A binder for this site on the ribonuclease VapC, from Actinomycetota, had to satisfy two kinds of chemistry at once. Leucine, isoleucine and tyrosine side chains offered surface to bury, but they lay among charged residues, amides and loop backbone, which give up water reluctantly unless they find new partners.

Target sequence: MNDYVIDASALVLALAGKTKAADRLRARLPGMRRHAPHLIDAEVGNVLRRHELAGLISTREAETAVRVASLLIDDRYPHVGILARRAWTLRHAMTFYDALYVALASNLDIPLLTGDARLSRAPGLICQAELV

Starting nanobody sequence: QVQLVETGGGLVQPGGSLRLSCTASGFTFSQRGMNWVRQAPGKGLEWLSGIIGNGSTTYYADSVKGRFTISRDNAKNTLYLQMNSLQPDDTAVYFCAKKARPSLDFELTRENYIWGQGTQVTVSS

Structure prediction before any mutation:
Amino acid sequence: MNDYVIDASALVLALAGKTKAADRLRARLPGMRRHAPHLIDAEVGNVLRRHELAGLISTREAETAVRVASLLIDDRYPHVGILARRAWTLRHAMTFYDALYVALASNLDIPLLTGDARLSRAPGLICQAELV
Amino acid sequence: QVQLVETGGGLVQPGGSLRLSCTASGFTFSQRGMNWVRQAPGKGLEWLSGIIGNGSTTYYADSVKGRFTISRDNAKNTLYLQMNSLQPDDTAVYFCAKKARPSLDFELTRENYIWGQGTQVTVSS
Repeated sequence: MNDYVIDASALVLALAGKTKAADRLRARLPGMRRHAPHLIDAEVGNVLRRHELAGLISTREAETAVRVASLLIDDRYPHVGILARRAWTLRHAMTFYDALYVALASNLDIPLLTGDARLSRAPGLICQAELV
Repeated sequence: QVQLVETGGGLVQPGGSLRLSCTASGFTFSQRGMNWVRQAPGKGLEWLSGIIGNGSTTYYADSVKGRFTISRDNAKNTLYLQMNSLQPDDTAVYFCAKKARPSLDFELTRENYIWGQGTQVTVSS
């Protein structure tokens, strides 16, 4: 069982992506345990909203993805206290939202799955990141 | 099963140096952070140093910063601790350690960490 922190960009790729990268990621899901801050649920909803509005997915696809999204997260973490404090130390290198995922991955000592290339190559990253 | 084996301890005079090694098996070494911890006679466990899985970021306790250097060779599944300027109060059993599970509990317990048998370092005239 491989443990990962997953962010909204990677989760939406798994839920609604139509590329070979999305197919490869979906094939990995059965062997994976996925961790995220509670924030993941709001961020996924917002990403799916933007994709539908841009015509990248249909209304039906978006509605299905919203229902399934919560089922794909195995462990959720409150993002006050230790995670917020750790994320705050990263504020000069990334957004606070990204910092919550990075801080969680660092604290759990597991890699971060992200669809964001800028995050995956950020200098001084305190966790390992895997670009999907 | 996770297995960690520490080697390289021994007797050294004050001011001397030693290099400890830890050979790891039973997990994907390059994906996991590793730590060095020690236990001096009659004392509790002390965390010394950590390194992330790809080796790019290292951490040190104030007590060893500047004297000890953590590194790893992921091709050999091996963790290292270079210890310089050793003093008698560095005398301890040294362990390499891995988090046992993804958790926000950092207390140095056998529930939270997996350790090897340790290697004895003795600093004495």

All structures and effects described here were predicted by a model, and none was tested by experiment. Each step altered the template, meaning the best design up to that point.

## Step 1: G53S

The change G53S was made in the binder's CDR2, where glycine grazed target Q128. The predicted outcome for binding was a decline. The variant could not be placed reliably, possibly because a side chain crowded this turn.

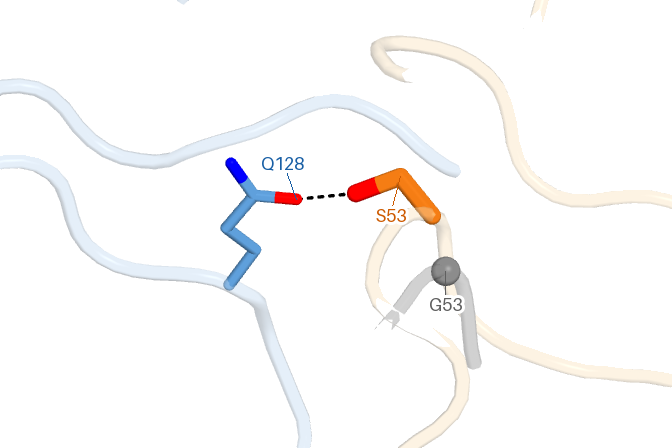
G53S beside target Q128, with the old residue in gray, the new in orange and the target's residues in blue. Each close-up shows one of several predicted models, with close polar atoms joined by dashes; the text follows the consensus of the predictions, so the two can differ.

## Step 2: Y59H

Y59 in CDR2 lay at the fringe of target R86, S106 and I126. Variant Y59H gave about the same predicted affinity and was not kept. Histidine made no lasting contact, although binder L104 gained packing against target L83. Position 59 appeared peripheral.

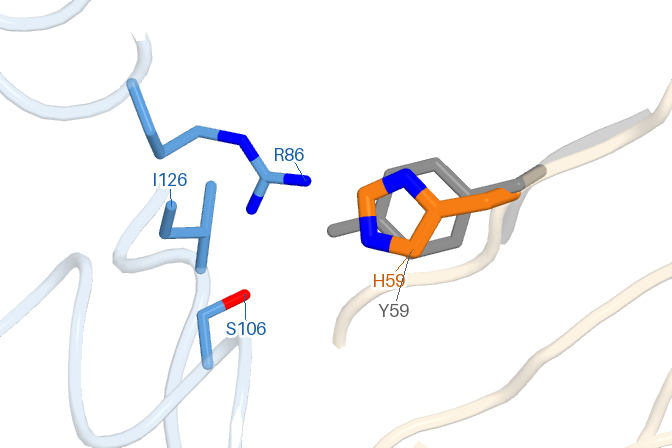
Y59H with target R86, S106 and I126.

## Step 3: S30A, S103L and L104D

S30 in CDR1 brushed target Q128. In CDR3, S103 skimmed target N107 and L108, while L104 rested against both and against Y77. According to the model, S30A, S103L and L104D together decreased binding. No dependable pose emerged. A carboxylate on a largely nonpolar patch was a plausible cause, though it was not tested alone.

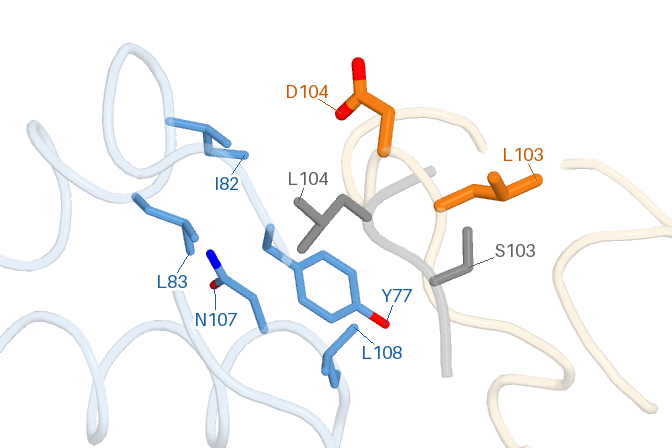
L104D and S103L laid onto the template's pose, near target Y77, N107 and L108.

## Step 4: S103L

S103L was evaluated alone, replacing the serine that skimmed target N107 and L108, and the predicted effect was neutral. Leucine remained just as marginal, although binder K99 and L104 gained hydrogen bonds to target N107. The template stayed, and suspicion for step 3 shifted toward the other two changes.

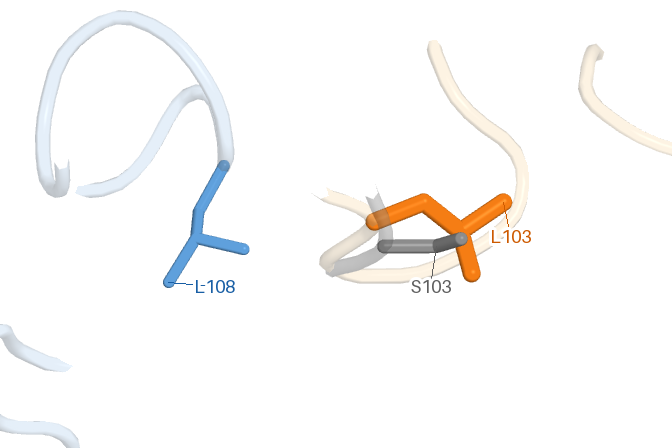
S103L beside target L108.

## Step 5: Q31S

The change Q31S was made in CDR1, where glutamine lightly touched target D109 and Q128. Predicted binding was essentially unchanged. The serine's backbone formed a hydrogen bond to Q128, apparently with little net benefit, and the template kept glutamine.

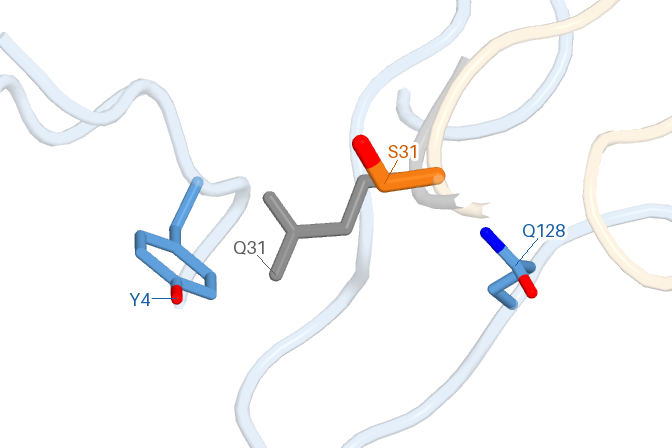
Q31S with target Y4 and Q128.

## Step 6: Q31T, G33Y and S103Q

Binder Q31 and S103 made only glancing contacts, whereas the backbone of G33 in CDR1 hydrogen-bonded to target D109. The variant with Q31T, G33Y and S103Q showed a loss of predicted affinity. Its placement was uncertain. Tyrosine may have been too bulky so near D109, but the three effects could not be separated.

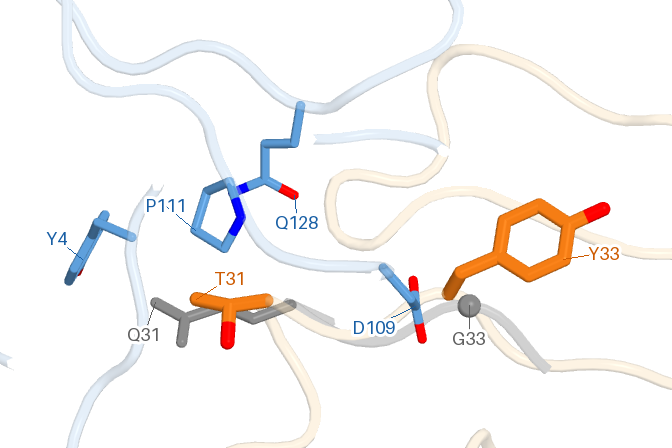
Q31T and G33Y with target Y4, D109, P111 and Q128.

## Step 7: L104P

Binder L104 lay against target Y77, N107 and L108. In the model, L104P decreased binding, and no convincing complex formed. Proline probably cost the leucine's nonpolar reach, and may also have bent CDR3.

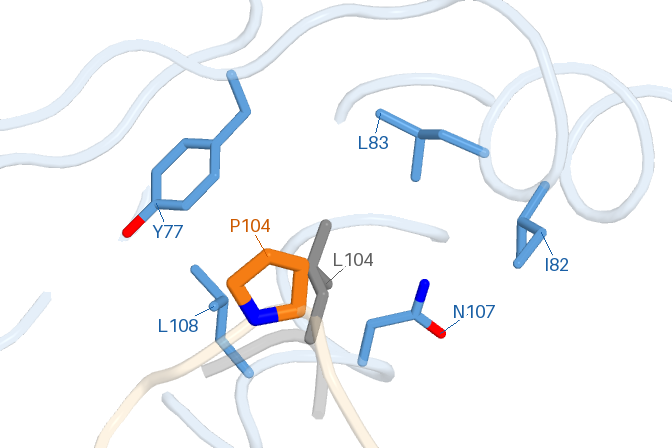
L104P with target Y77, I82, L83, N107 and L108.

## Step 8: R32E, I52T and F106Y

Binder R32 grazed target D109, I52 grazed target L125 through C127, and F106 packed against target I82 and N107. R32E, I52T and F106Y were evaluated together, and the prediction was unfavorable. With no reliable pose, the cause stayed open: an acid near D109 or either new hydroxyl near nonpolar surface could have contributed.

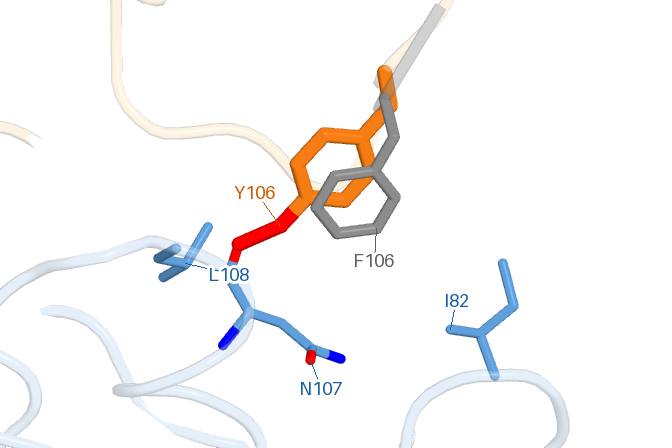
F106Y with target I82, N107 and L108.

## Step 9: G33A

The change G33A was made at the glycine whose backbone bonded to target D109. The predicted outcome was an improvement, and this variant became the template. The same hydrogen bond persisted, so the contacts did not explain the gain. Alanine, being less flexible than glycine, may have steadied the backbone.

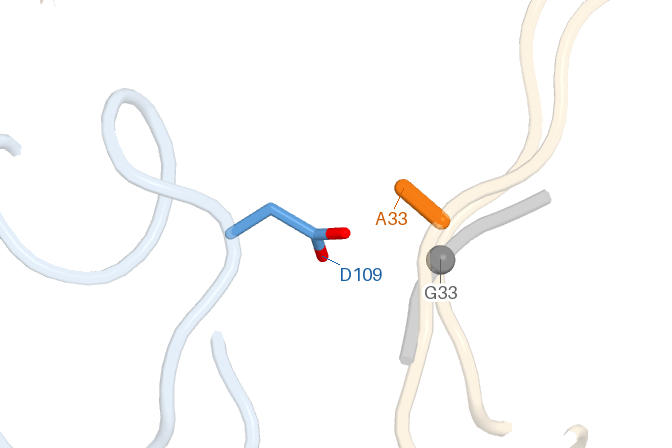
G33A beside target D109.

## Step 10: I52L

In the new template, I52 of CDR2 packed against target I126. Variant I52L showed a large loss of predicted affinity and could not be positioned with confidence. Since the two side chains are isomers, the likely issue was how their branching fitted this particular template.

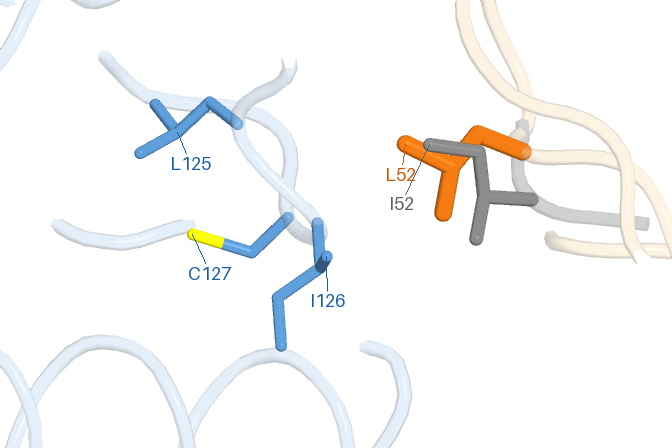
I52L with target L125, I126 and C127.

## Step 11: F106L

F106 in CDR3 leaned on target I82 and N107. According to the model, F106L increased binding, and it was carried forward. Leucine retained only the N107 contact. Binder Q31 and N54 gained contacts with target Q128, and T57 with target G124, while binder P102 and L104 lost some packing. The smaller side chain may have let the nanobody settle toward the target's Q128 end.

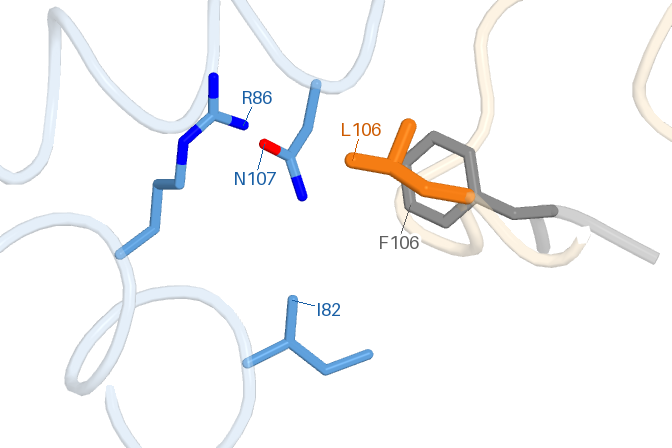
F106L with target I82, R86 and N107.

## Step 12: I52L, S103T and L106R

Binder I52 rested on target I126, S103 skimmed target N107 and L108, and L106 packed against N107. I52L, S103T and L106R were evaluated together, and the prediction was favorable, so all three entered the template.

L52 now reached both I126 and C127 of the target, while T103 stayed marginal. R106 packed against target N107 and R86, despite sharing the latter's charge. Binder Q31 traded target Q128 for Y4 and P111, and the backbone of binder G53 bonded to Q128. Because I52L alone had been very costly in step 10, its effect seemed to depend on the residues at 103 and 106. No single change could take the credit.

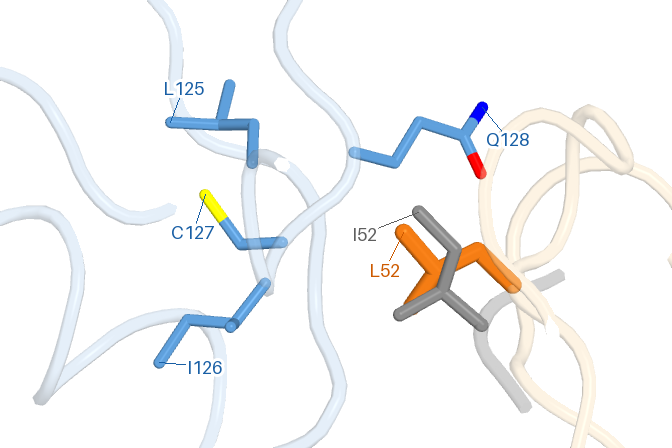
I52L with target L125, I126, C127 and Q128.

## Step 13: A33S, P102A and L104V

The changes A33S, P102A and L104V were made together. Binder A33 had bonded to target D109, P102 had packed against target H35 and L108, and L104 had contacted target Y77, I82 and N107. The predicted outcome was a steep decline.

S33 added a hydrogen bond to D109, and V104 kept the leucine's partners while adding target L83. A102, however, only brushed L108, and CDR1 lost contacts with target Q128 and P111. Losing proline's packing and rigidity was a reasonable but unproven explanation.

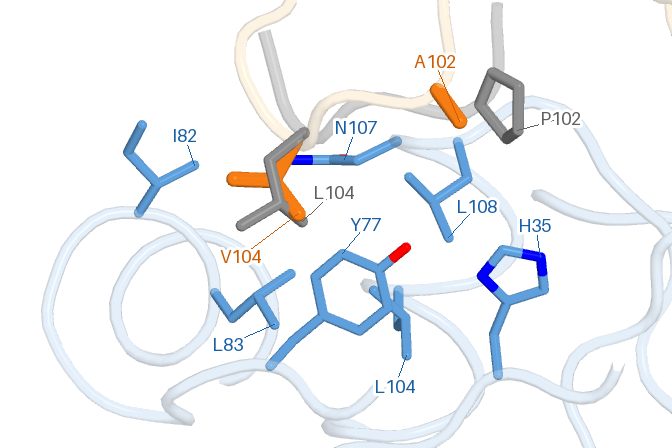
L104V and P102A with target H35, Y77, I82, L83 and L108.

## Step 14: A33I

Binder A33 held target D109 through its backbone. Variant A33I showed a loss of predicted affinity. Isoleucine preserved the bond and added packing against D109, but pressing a bulky hydrocarbon onto a carboxylate probably cost more than it returned.

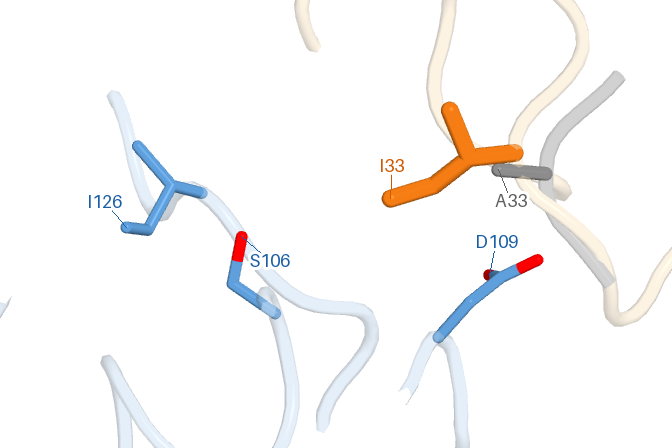
A33I with target S106, D109 and I126.

## Step 15: R106N

Binder R106 lay along target R86 and N107. According to the model, R106N greatly decreased binding. Asparagine bonded to the backbone of N107 but lost the arginine's packing. Binder L104 gained target L108 while losing I82 and its bond to N107. Reach and packing apparently mattered more here than relief from charge repulsion.

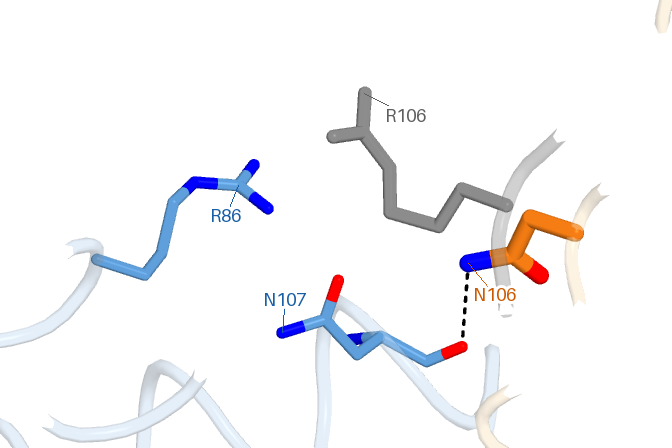
R106N with target R86 and N107.

## Step 16: L52D

Binder L52 covered target I126 and C127. L52D was evaluated, and the prediction was strongly unfavorable. No trustworthy pose remained, as might be expected when a charge must shed water to meet a nonpolar surface.

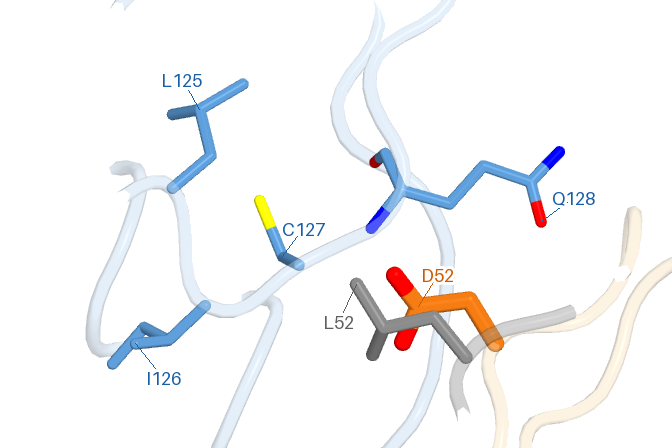
L52D with target L125, I126, C127 and Q128.

## Step 17: R32I, P102E and L104S

The changes R32I, P102E and L104S were made together. Binder R32 had loosely bordered target D3 and D109 through P111, P102 had rested on target H35 and L108, and L104 on target Y77 and I82. Predicted binding fell sharply, and the complex could not be modelled confidently. Making two nonpolar CDR3 contacts polar was a likely cause, though R32I could have contributed.

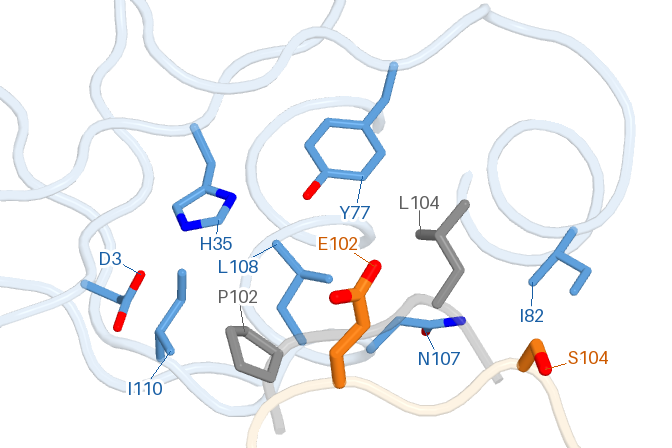
P102E and L104S laid onto the template's pose, near target D3, H35, Y77, I82 and L108.

## What the predictions favored

The best design came from step 12 and differed from the start by G33A, I52L, S103T and F106R. Its predicted binding was far better than the starting nanobody's, with moderate confidence in the modelled interface.

Final sequence: QVQLVETGGGLVQPGGSLRLSCTASGFTFSQRAMNWVRQAPGKGLEWLSGILGNGSTTYYADSVKGRFTISRDNAKNTLYLQMNSLQPDDTAVYFCAKKARPTLDRELTRENYIWGQGTQVTVSS

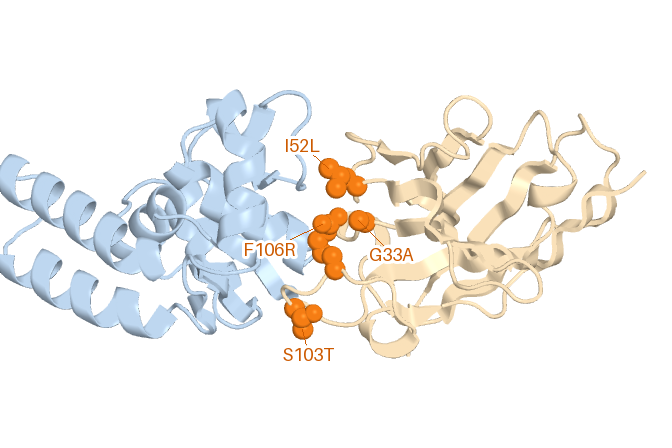
The final complex, with the target pale blue, the binder pale orange and side chains that differ from the start as orange spheres.

The predictions favored nonpolar contacts framed by backbone hydrogen bonds. In CDR3, this meant proline at 102 against target H35 and L108, leucine at 104 against target Y77 and I82, and a side chain at 106 long enough to pack against target N107. In CDR2, position 52 called for a hydrophobic residue facing target I126 and C127, with leucine succeeding only alongside T103 and R106. In CDR1, alanine at 33 suited target D109 better than glycine or isoleucine did.

Around these, the backbones of binder S30, G53 and N54 held target Q128, while binder Q31, T57 and K99 bonded to target Y4, L125 and N107, respectively. Positions 31, 59 and 103 tolerated the single changes tried. The predictions argued against bulk at 33, serine at 53, an acid at 52, proline at 104 and asparagine at 106. Less directly, since these came only in combinations, they disfavored replacing P102 or making 104 polar.